# Editing a nanobody against an apple TFIIB cyclin-like domain

The target is the transcription factor TFIIB cyclin-like domain-containing protein from Malus domestica.

Target sequence: MVKVLKEELELGSKATDAGDLWRRYCSNLGMNSIQDRRAVEETLKNLVKLDIRRSPTSVVAAVLYMIVKLASNGKTVEDVQQETGAAVGTIKSTYKEIYLYSSTIIPNWYCKYLEDLKKLNSH

Starting nanobody, numbered sequentially rather than by an antibody scheme: QVQLVESGGGLVQAGDSLTLSCAASGRTSSIGRMGWFRQHPGKEREFVASITWWVDVTYYADSVKGRFTISRDDVKNMVYLQMNSLKPEDTAVYYCAARRWFTDRLGPENFDYWGQGTQVTVSS

Predicted complex (target, then binder):
């Protein structure tokens, strides 16, 4: 099912955001806002400068897990494993490594956006 | 392992355009960055362009900036090099290369997998 859906989305005339796997993972992980998707993309781009020697799938899964945790949308590391195929242990170990750089890789505007959402939701 | 196969090389005239393609197969989920290198007769391989596989972070050698464009198609596991305004100095064997790490390292020693190369000849 996932493979068939992926092929159908990728074979048609597609917008830029429909062509990348991490964008599909965002949708299935409840990251539906443009802000969430931009945050994932910018975090991945910021990581390019760091000497992270982890598989690309592990890095992407760890970033998705990081943003899911920040957004507090109820998704778990097991949900990230289901979408990405990365093992839970690998996601957690990669997450711990990139977490040391979180102030560098996560865009400041995204943290502000989440704080504003918290204020709205707490009322 | 990853296998890389280049195509699209050939003989063209100065000022022409040419598109190189590189098809990746095997364990392609382990590819973090793809690039193009070239080797002029009697010289070492030199960097041409690279792209981060999952996001479009690109780098170009100064000698090709504005003329060459690297792009990717992650559905087809392809990377492309669009070469415009070709010059005789662009004559070389072009190699596709893949780095298993996500991060930007541009020297040939940082690339783990290599294609066999495709000849590009630009006549004056």
């Amino acid at each position: 099912m996932v493979k068939v859906l992926k092929e159908e989305l990728e074979l048609g005339s597609k917008a830029t955001d429909a062509g990348d796997l991490w964008r599909r993972y965002c949708s299935n992980l409840g990251m539906n806002s443009i802000q969430d998707r931009r945050a994932v993309e910018e975090t991945l781009k910021n990581l390019v400068k760091l000497d992270i020697r982890r598989s690309p799938t592990s890095v992407v899964a760890a970033v998705l897990y990081m943003i899911v945790k920040l957004a507090s949308n109820g998704k778990t590391v097991e949900d990230v494993q289901q979408e990405t195929g990365a093992a839970v242990g690998t996601i957690k170990s990669t997450y711990k490594e990139i977490y040391l750089y979180s102030s560098t890789i996560i865009p400041n505007w995204y943290c502000k956006y989440l704080e504003d959402l918290k204020k709205l939701n707490s009322h | 392992q990853v296998q890389l196969v280049e195509s699209g090389g050939g003989l063209v005239q100065a000022g022409d355009s040419l598109t190189l393609s590189c098809a990746a197969s095997g364990r392609t989920s382990s590819i973090g960055r793809m690039g193009w290198f070239r080797q002029h007769p009697g010289k070492e391989r030199e960097f041409v362009a690279s792209i981060t596989w999952w996001v479009d972070v690109t780098y170009y050698a100064d000698s090709v900036k504005g003329r060459f464009t690297i792009s990717r198609d992650d559905v087809k596991n392809m990377v492309y090099l669009q070469m415009n305004s070709l010059k005789p100095e662009d004559t070389a064997v072009y190699y596709c290369a893949a780095r298993r790490w996500f991060t930007d390292r541009l020297g040939p020693e940082n690339f783990d997998y290599w294609g066999q190369g495709t000849q590009v000849t630009v006549s004056s």

All structures and effects here are computed, not measured, and may not reflect real binding.

## Trial 1: Gly32 to Phe, Arg105 to Tyr

After Gly32 to Phe and Arg105 to Tyr, the binder is predicted to lose much affinity relative to its parent, the starting design. Gly32 in CDR1 grazes target Pro56, and Arg105 in CDR3 grazes target Lys49 and Asp51. The variant has no reliable pose, so contacts cannot explain the loss.

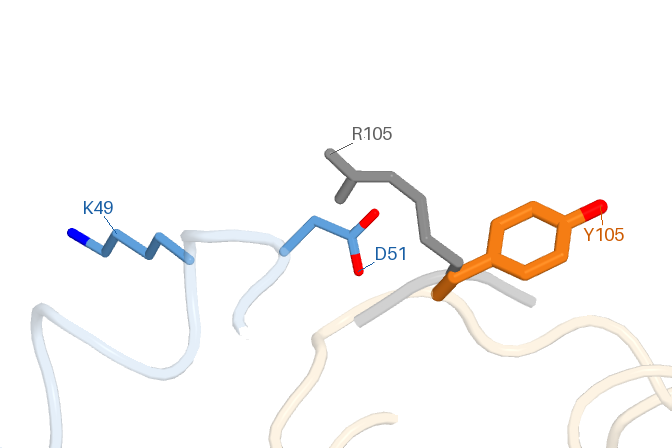
Arg105 to Tyr, with the old side chain gray, the new one orange, and target Lys49 and Asp51 blue. Dashes in these pictures mark polar contacts in a single prediction; only those that persist from model to model count as bonds in the text.

## Trial 2: Gly32 to Ala, Thr103 to Gly

In silico, Gly32 to Ala with Thr103 to Gly improves affinity, giving a new parent. Ala32 still only brushes target Pro56. In CDR3, Thr103 packs against target Val48, Leu50, Asp51 and Ile52, whereas Gly103 makes backbone hydrogen bonds with Val48 and Leu50. Binder Arg99 also gains a salt bridge to Asp51. Glycine may let the backbones approach, though neither edit is isolated.

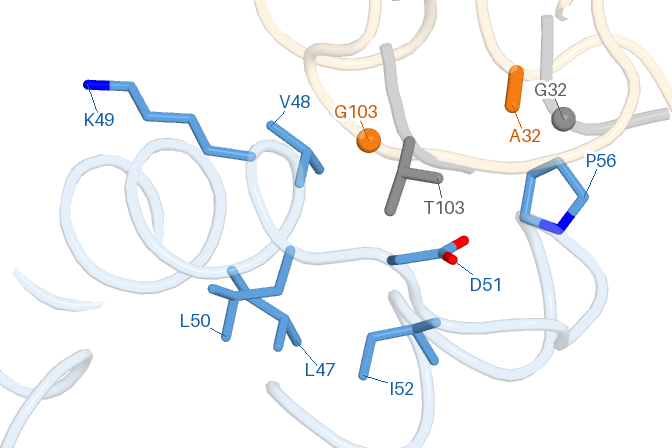
Thr103 to Gly and Gly32 to Ala, with target Leu47 through Ile52 and Pro56.

## Trial 3: Arg99 to Tyr

This binder carries Arg99 to Tyr and is predicted to bind less well than the parent, which stays. Tyrosine makes no steady contact, giving up the salt bridge to target Asp51, and binder Gly103 loses its backbone bonds. These losses apparently outweigh removing a positive charge near target Arg53.

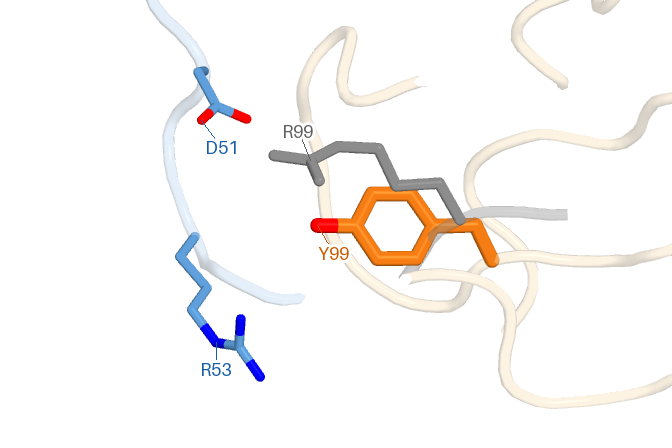
Arg99 to Tyr, with target Asp51 and Arg53.

## Trial 4: Ser29 to Leu, Phe102 to Trp

Ser29 to Leu and Phe102 to Trp come next, yielding a tighter predicted binder that becomes the parent. In CDR1, Ser29 only skims target Pro56, while leucine packs against Ala18 and Leu21.

In CDR3, Phe102 rests on target Val48, Pro56 and Val59. Tryptophan adds Leu44, Leu47, Ile52 and Val60, and its ring NH can donate a hydrogen bond, here to the Leu44 backbone. Its own backbone pairs with target Ile52 and Arg54. Both edits cover more nonpolar surface, so either or both may contribute.

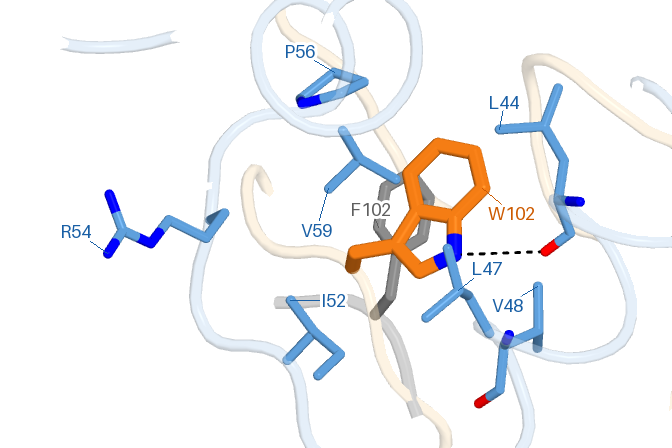
Phe102 to Trp, with target Leu44, Leu47, Val48, Ile52, Arg54, Pro56 and Val59.

## Trial 5: Trp53 to Leu, Trp101 to Leu

After Trp53 to Leu and Trp101 to Leu, predicted affinity is about level, and the parent stays. Binder position 53 remains peripheral, near target Ala18. Leu101 lies against target Arg53 and Arg54 as tryptophan does, suggesting that this contact needs no aromatic ring.

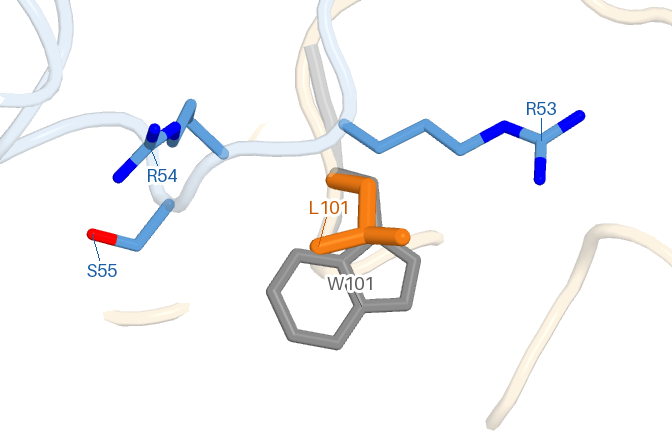
Trp101 to Leu, with target Arg53, Arg54 and Ser55.

## Trial 6: Arg27 to Tyr, Trp54 to Asp

In silico, Arg27 to Tyr with Trp54 to Asp sharply reduces affinity, and both are dropped. Neither residue at binder position 27 contacts the target steadily. Trp54 in CDR2, however, covers target Ala18, Leu21, Trp22, Pro56 and Val60. Aspartate keeps the backbone bond to Trp22 but loses that packing and brings negative charge near target Asp20, making it the likelier cause.

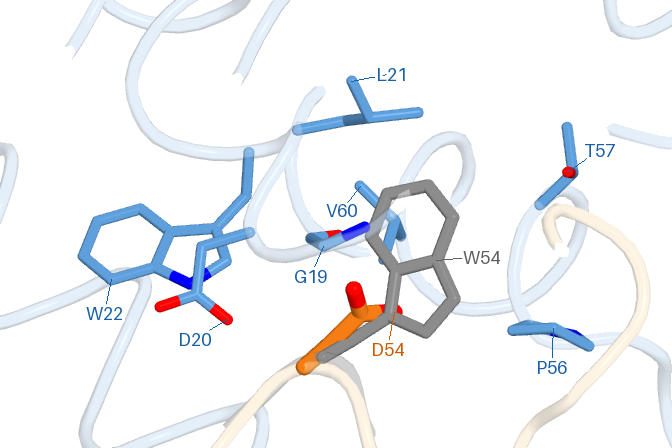
Trp54 to Asp, with target Gly19 through Trp22, Pro56, Thr57 and Val60.

## Trial 7: Asn110 to Asp

Carrying Asn110 to Asp, the binder roughly matches the parent in predicted binding, and the edit is not kept. Neither CDR3 side chain holds a target contact, so the added charge seems to find no partner.

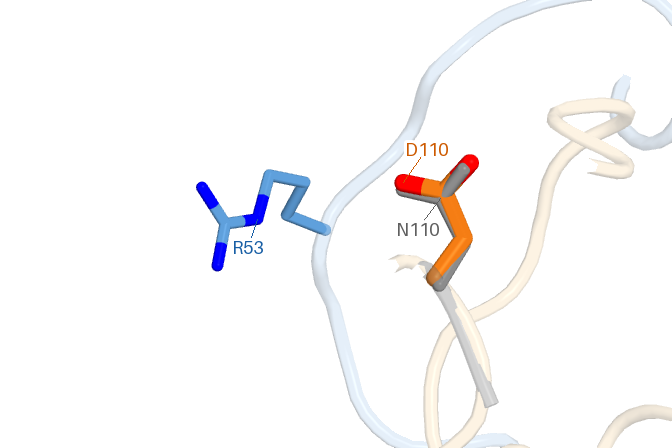
Asn110 to Asp, with target Arg53.

## Trial 8: Val55 to Gln, Asn110 to Trp

Val55 to Gln and Asn110 to Trp together make a much looser predicted binder, so the parent stands. Val55 in CDR2 packs against Leu44 and Lys45 on a target helix. Glutamine adds Val48 and a hydrogen bond to the Leu44 backbone, but binder Trp102 loses its bond to that backbone, and Trp54 its bond to target Trp22. Trp110 only grazes target Arg53. Glutamine may be disturbing its neighbors, though it is not tested alone.

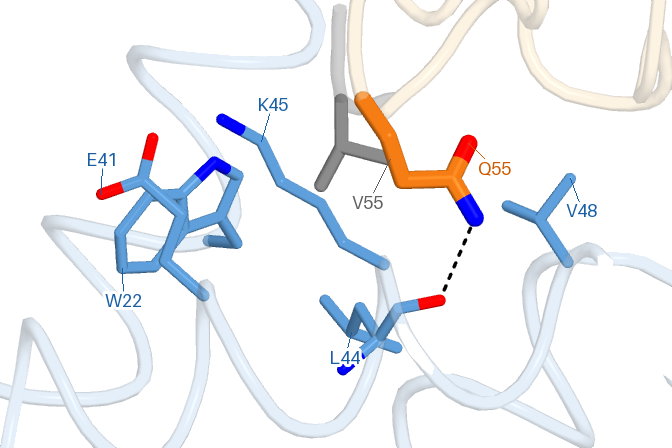
Val55 to Gln, with target Trp22, Glu41, Leu44, Lys45 and Val48.

## Trial 9: Gly26 to Asp

After Gly26 to Asp, expected affinity is essentially unchanged, and the parent stays. This CDR1 position has no steady target contact either way. Binder Gly103 gains a backbone bond to target Ile52, without evident benefit.

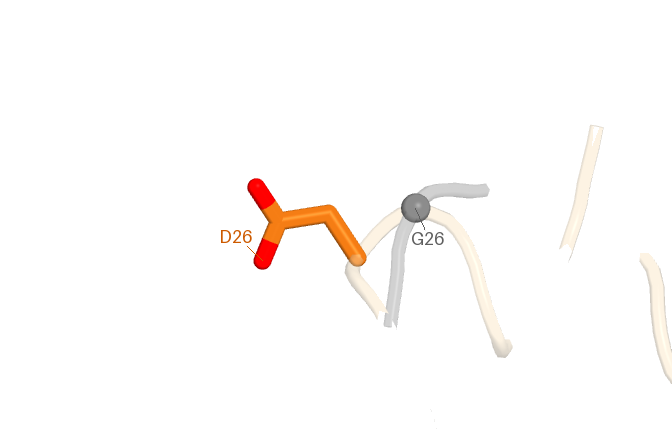
Gly26 to Asp, with the old binder laid onto the new pose and no target residue close enough to draw.

## Trial 10: Trp53 to Met, Trp101 to Arg

In silico, Trp53 to Met with Trp101 to Arg leaves affinity on par with the parent, which is retained. Met53 just brushes target Ala18 and Gly19. Arg101 still packs against target Arg53 and Arg54 despite the like charges, perhaps because their tips can reach solvent.

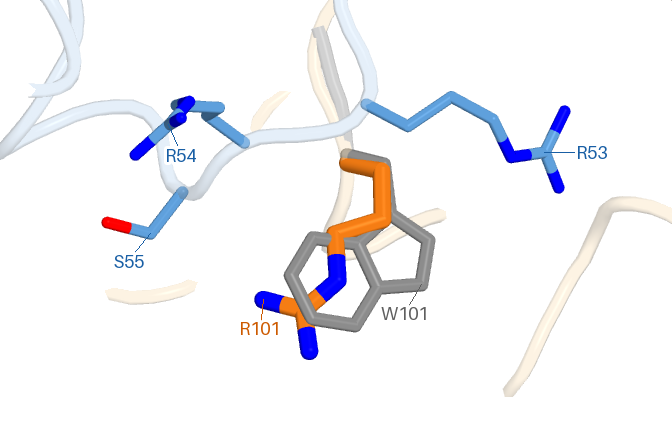
Trp101 to Arg, with target Arg53, Arg54 and Ser55.

## Trial 11: Arg100 to Gln, Asp104 to Thr

This variant carries Arg100 to Gln and Asp104 to Thr, is predicted to bind about as well as the parent, and is set aside. Binder position 100 skims target Arg54, Ser55 and Pro56 either way. Asp104 packs against target Lys49 and makes a backbone bond with Val48. Threonine keeps Lys49, adds Leu50 and moves the bond to Leu50, apparently an even trade.

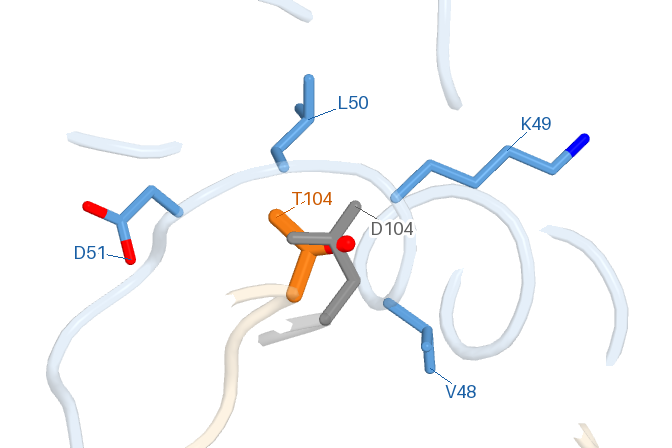
Asp104 to Thr, with target Val48 through Asp51.

## Trial 12: Tyr59 to Leu

Next is Tyr59 to Leu, predicted to bind about as tightly as the parent, which stays. The CDR2 tyrosine only grazes target Val48 and Lys49, so leucine's lack of steady contact probably costs little.

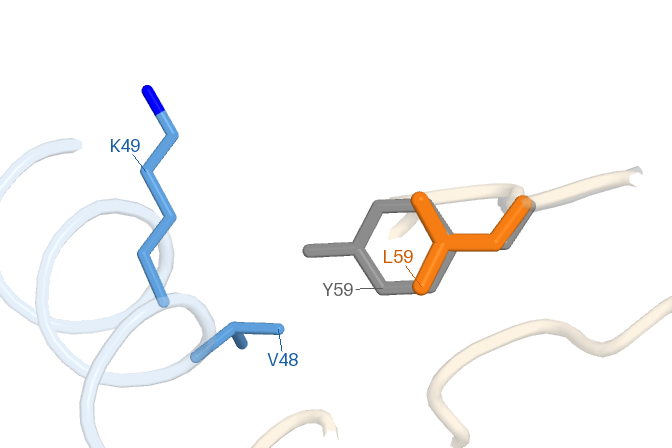
Tyr59 to Leu, with target Val48 and Lys49.

## Trial 13: Tyr59 to Arg

After Tyr59 to Arg, modelled affinity is again similar, and the edit is left behind. Arginine also makes no steady target contact. Tolerance of both nonpolar and charged replacements suggests that this position contributes little.

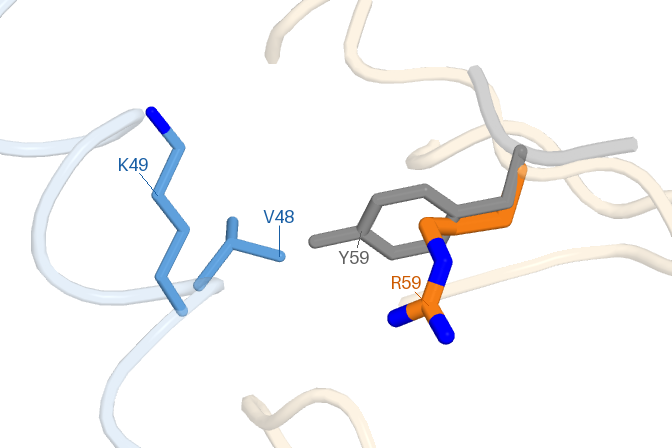
Tyr59 to Arg, with target Val48 and Lys49.

## Trial 14: Asp104 to Gly

In silico, Asp104 to Gly raises affinity, and this variant becomes the parent. Glycine gives up packing on target Lys49 and shifts its backbone bond from Val48 to Leu50, while binder Gly103 gains one to Ile52. The improvement comes despite binder Arg105 losing a salt bridge to target Asp51.

Thr104 also bonds to Leu50, and the Ile52 bond also appears in trial 9, each without a gain. Glycine's flexibility may let CDR3 make both with less strain.

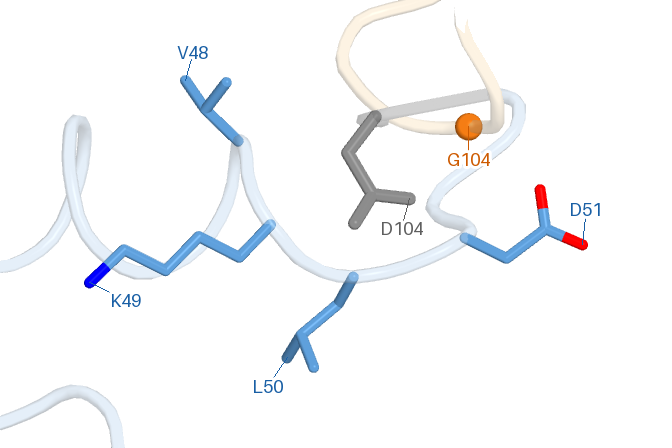
Asp104 to Gly, with target Val48 through Asp51.

## Trial 15: Gly26 to Asp, Arg33 to Phe

With Gly26 to Asp and Arg33 to Phe, the binder falls short of the parent in predicted binding, and both are discarded. Phe33 in CDR1 packs against target Val48, which arginine only grazes, but binder Val57 loses Val48 and Ala32 loses target Pro56. Asp26 makes no steady contact and was neutral earlier, so crowding by phenylalanine is the likelier explanation.

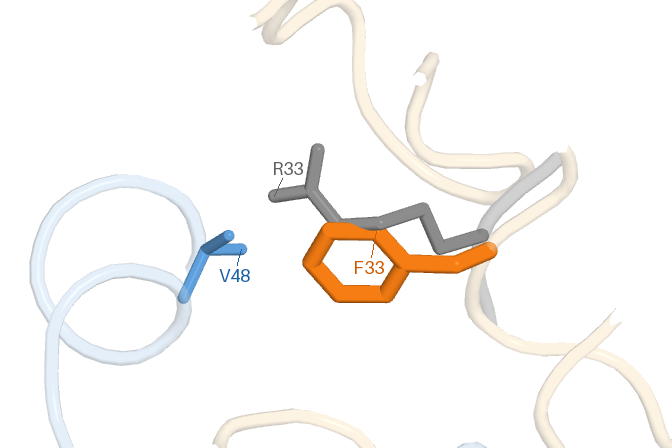
Arg33 to Phe, with target Val48.

## Trial 16: Val55 to Phe

Val55 to Phe gives a looser predicted binder, and the parent stays. The ring keeps target Leu44 and Lys45 and adds Trp22 and Glu41. Yet binder Trp54 loses its backbone bond to Trp22, as it does alongside Gln55, and binder Val57 leaves target Val48. A larger side chain here seems to unsettle CDR2.

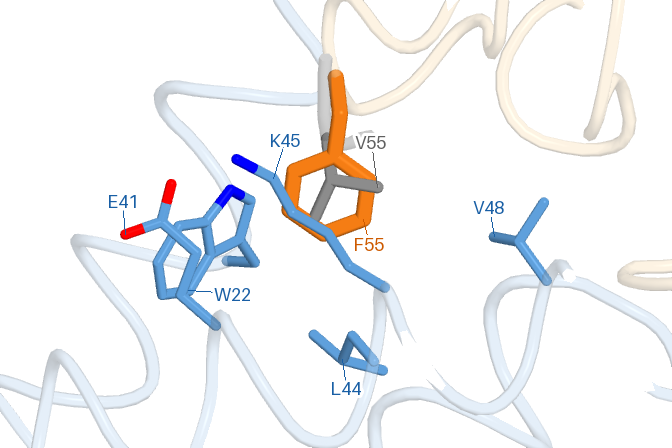
Val55 to Phe, with target Trp22, Glu41, Leu44, Lys45 and Val48.

## Trial 17: Ile31 to Val

After Ile31 to Val, predicted affinity holds about steady, and the parent is kept. Both CDR1 residues merely brush target Pro56, so trimming one carbon probably removes little.

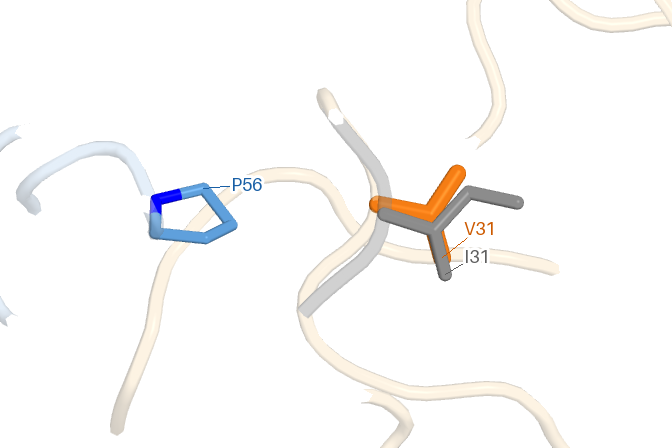
Ile31 to Val, with target Pro56.

## Trial 18: Tyr59 to Arg, Arg100 to Thr

In silico, Tyr59 to Arg with Arg100 to Thr leaves affinity comparable, and neither is adopted. Arg59 again lacks steady contact, and Thr100 skims target Arg54, Ser55 and Pro56 as arginine does. Both positions appear peripheral.

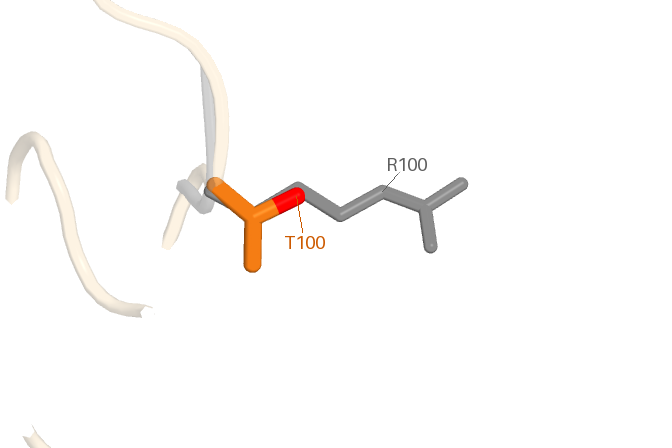
Arg100 to Thr, with no target residue close enough to draw.

## The resulting design

The best design comes from trial 14 and carries Ser29 to Leu, Gly32 to Ala, Phe102 to Trp, Thr103 to Gly and Asp104 to Gly. It is predicted to bind far better than the start, with a confidently modelled interface.

Final sequence: QVQLVESGGGLVQAGDSLTLSCAASGRTLSIARMGWFRQHPGKEREFVASITWWVDVTYYADSVKGRFTISRDDVKNMVYLQMNSLKPEDTAVYYCAARRWWGGRLGPENFDYWGQGTQVTVSS

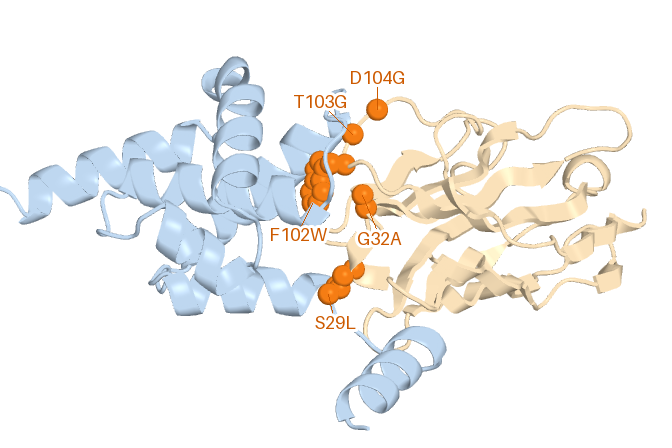
The final complex, with the target pale blue, the binder pale orange, and side chains that differ from the start as orange spheres.

## What this target wants from a binder

The predictions favor large nonpolar side chains against the target's helices. Binder Trp102 sits among Leu44, Leu47, Val48, Pro56, Val59 and Val60, while Trp54 and Leu29 share Ala18 and Leu21. Compact binder residues complete the packing: Ala32 on target Pro56, and Thr52, Val55 and Val57 along the helix bearing Leu44, Lys45 and Val48.

At the target loop from Leu50 to Arg54, they favor backbone pairing, made by binder Trp102 and glycines at 103 and 104. Binder Arg99 is preferred over tyrosine, while positions 26, 31, 53, 59, 100 and 101 tolerate the replacements tried.

They disfavor bulk at binder position 55 and, less certainly because the edits came in pairs, aspartate at 54, phenylalanine at 33, and Phe32 combined with Tyr105. New contacts appear to be of little use when they displace those that neighboring residues already make.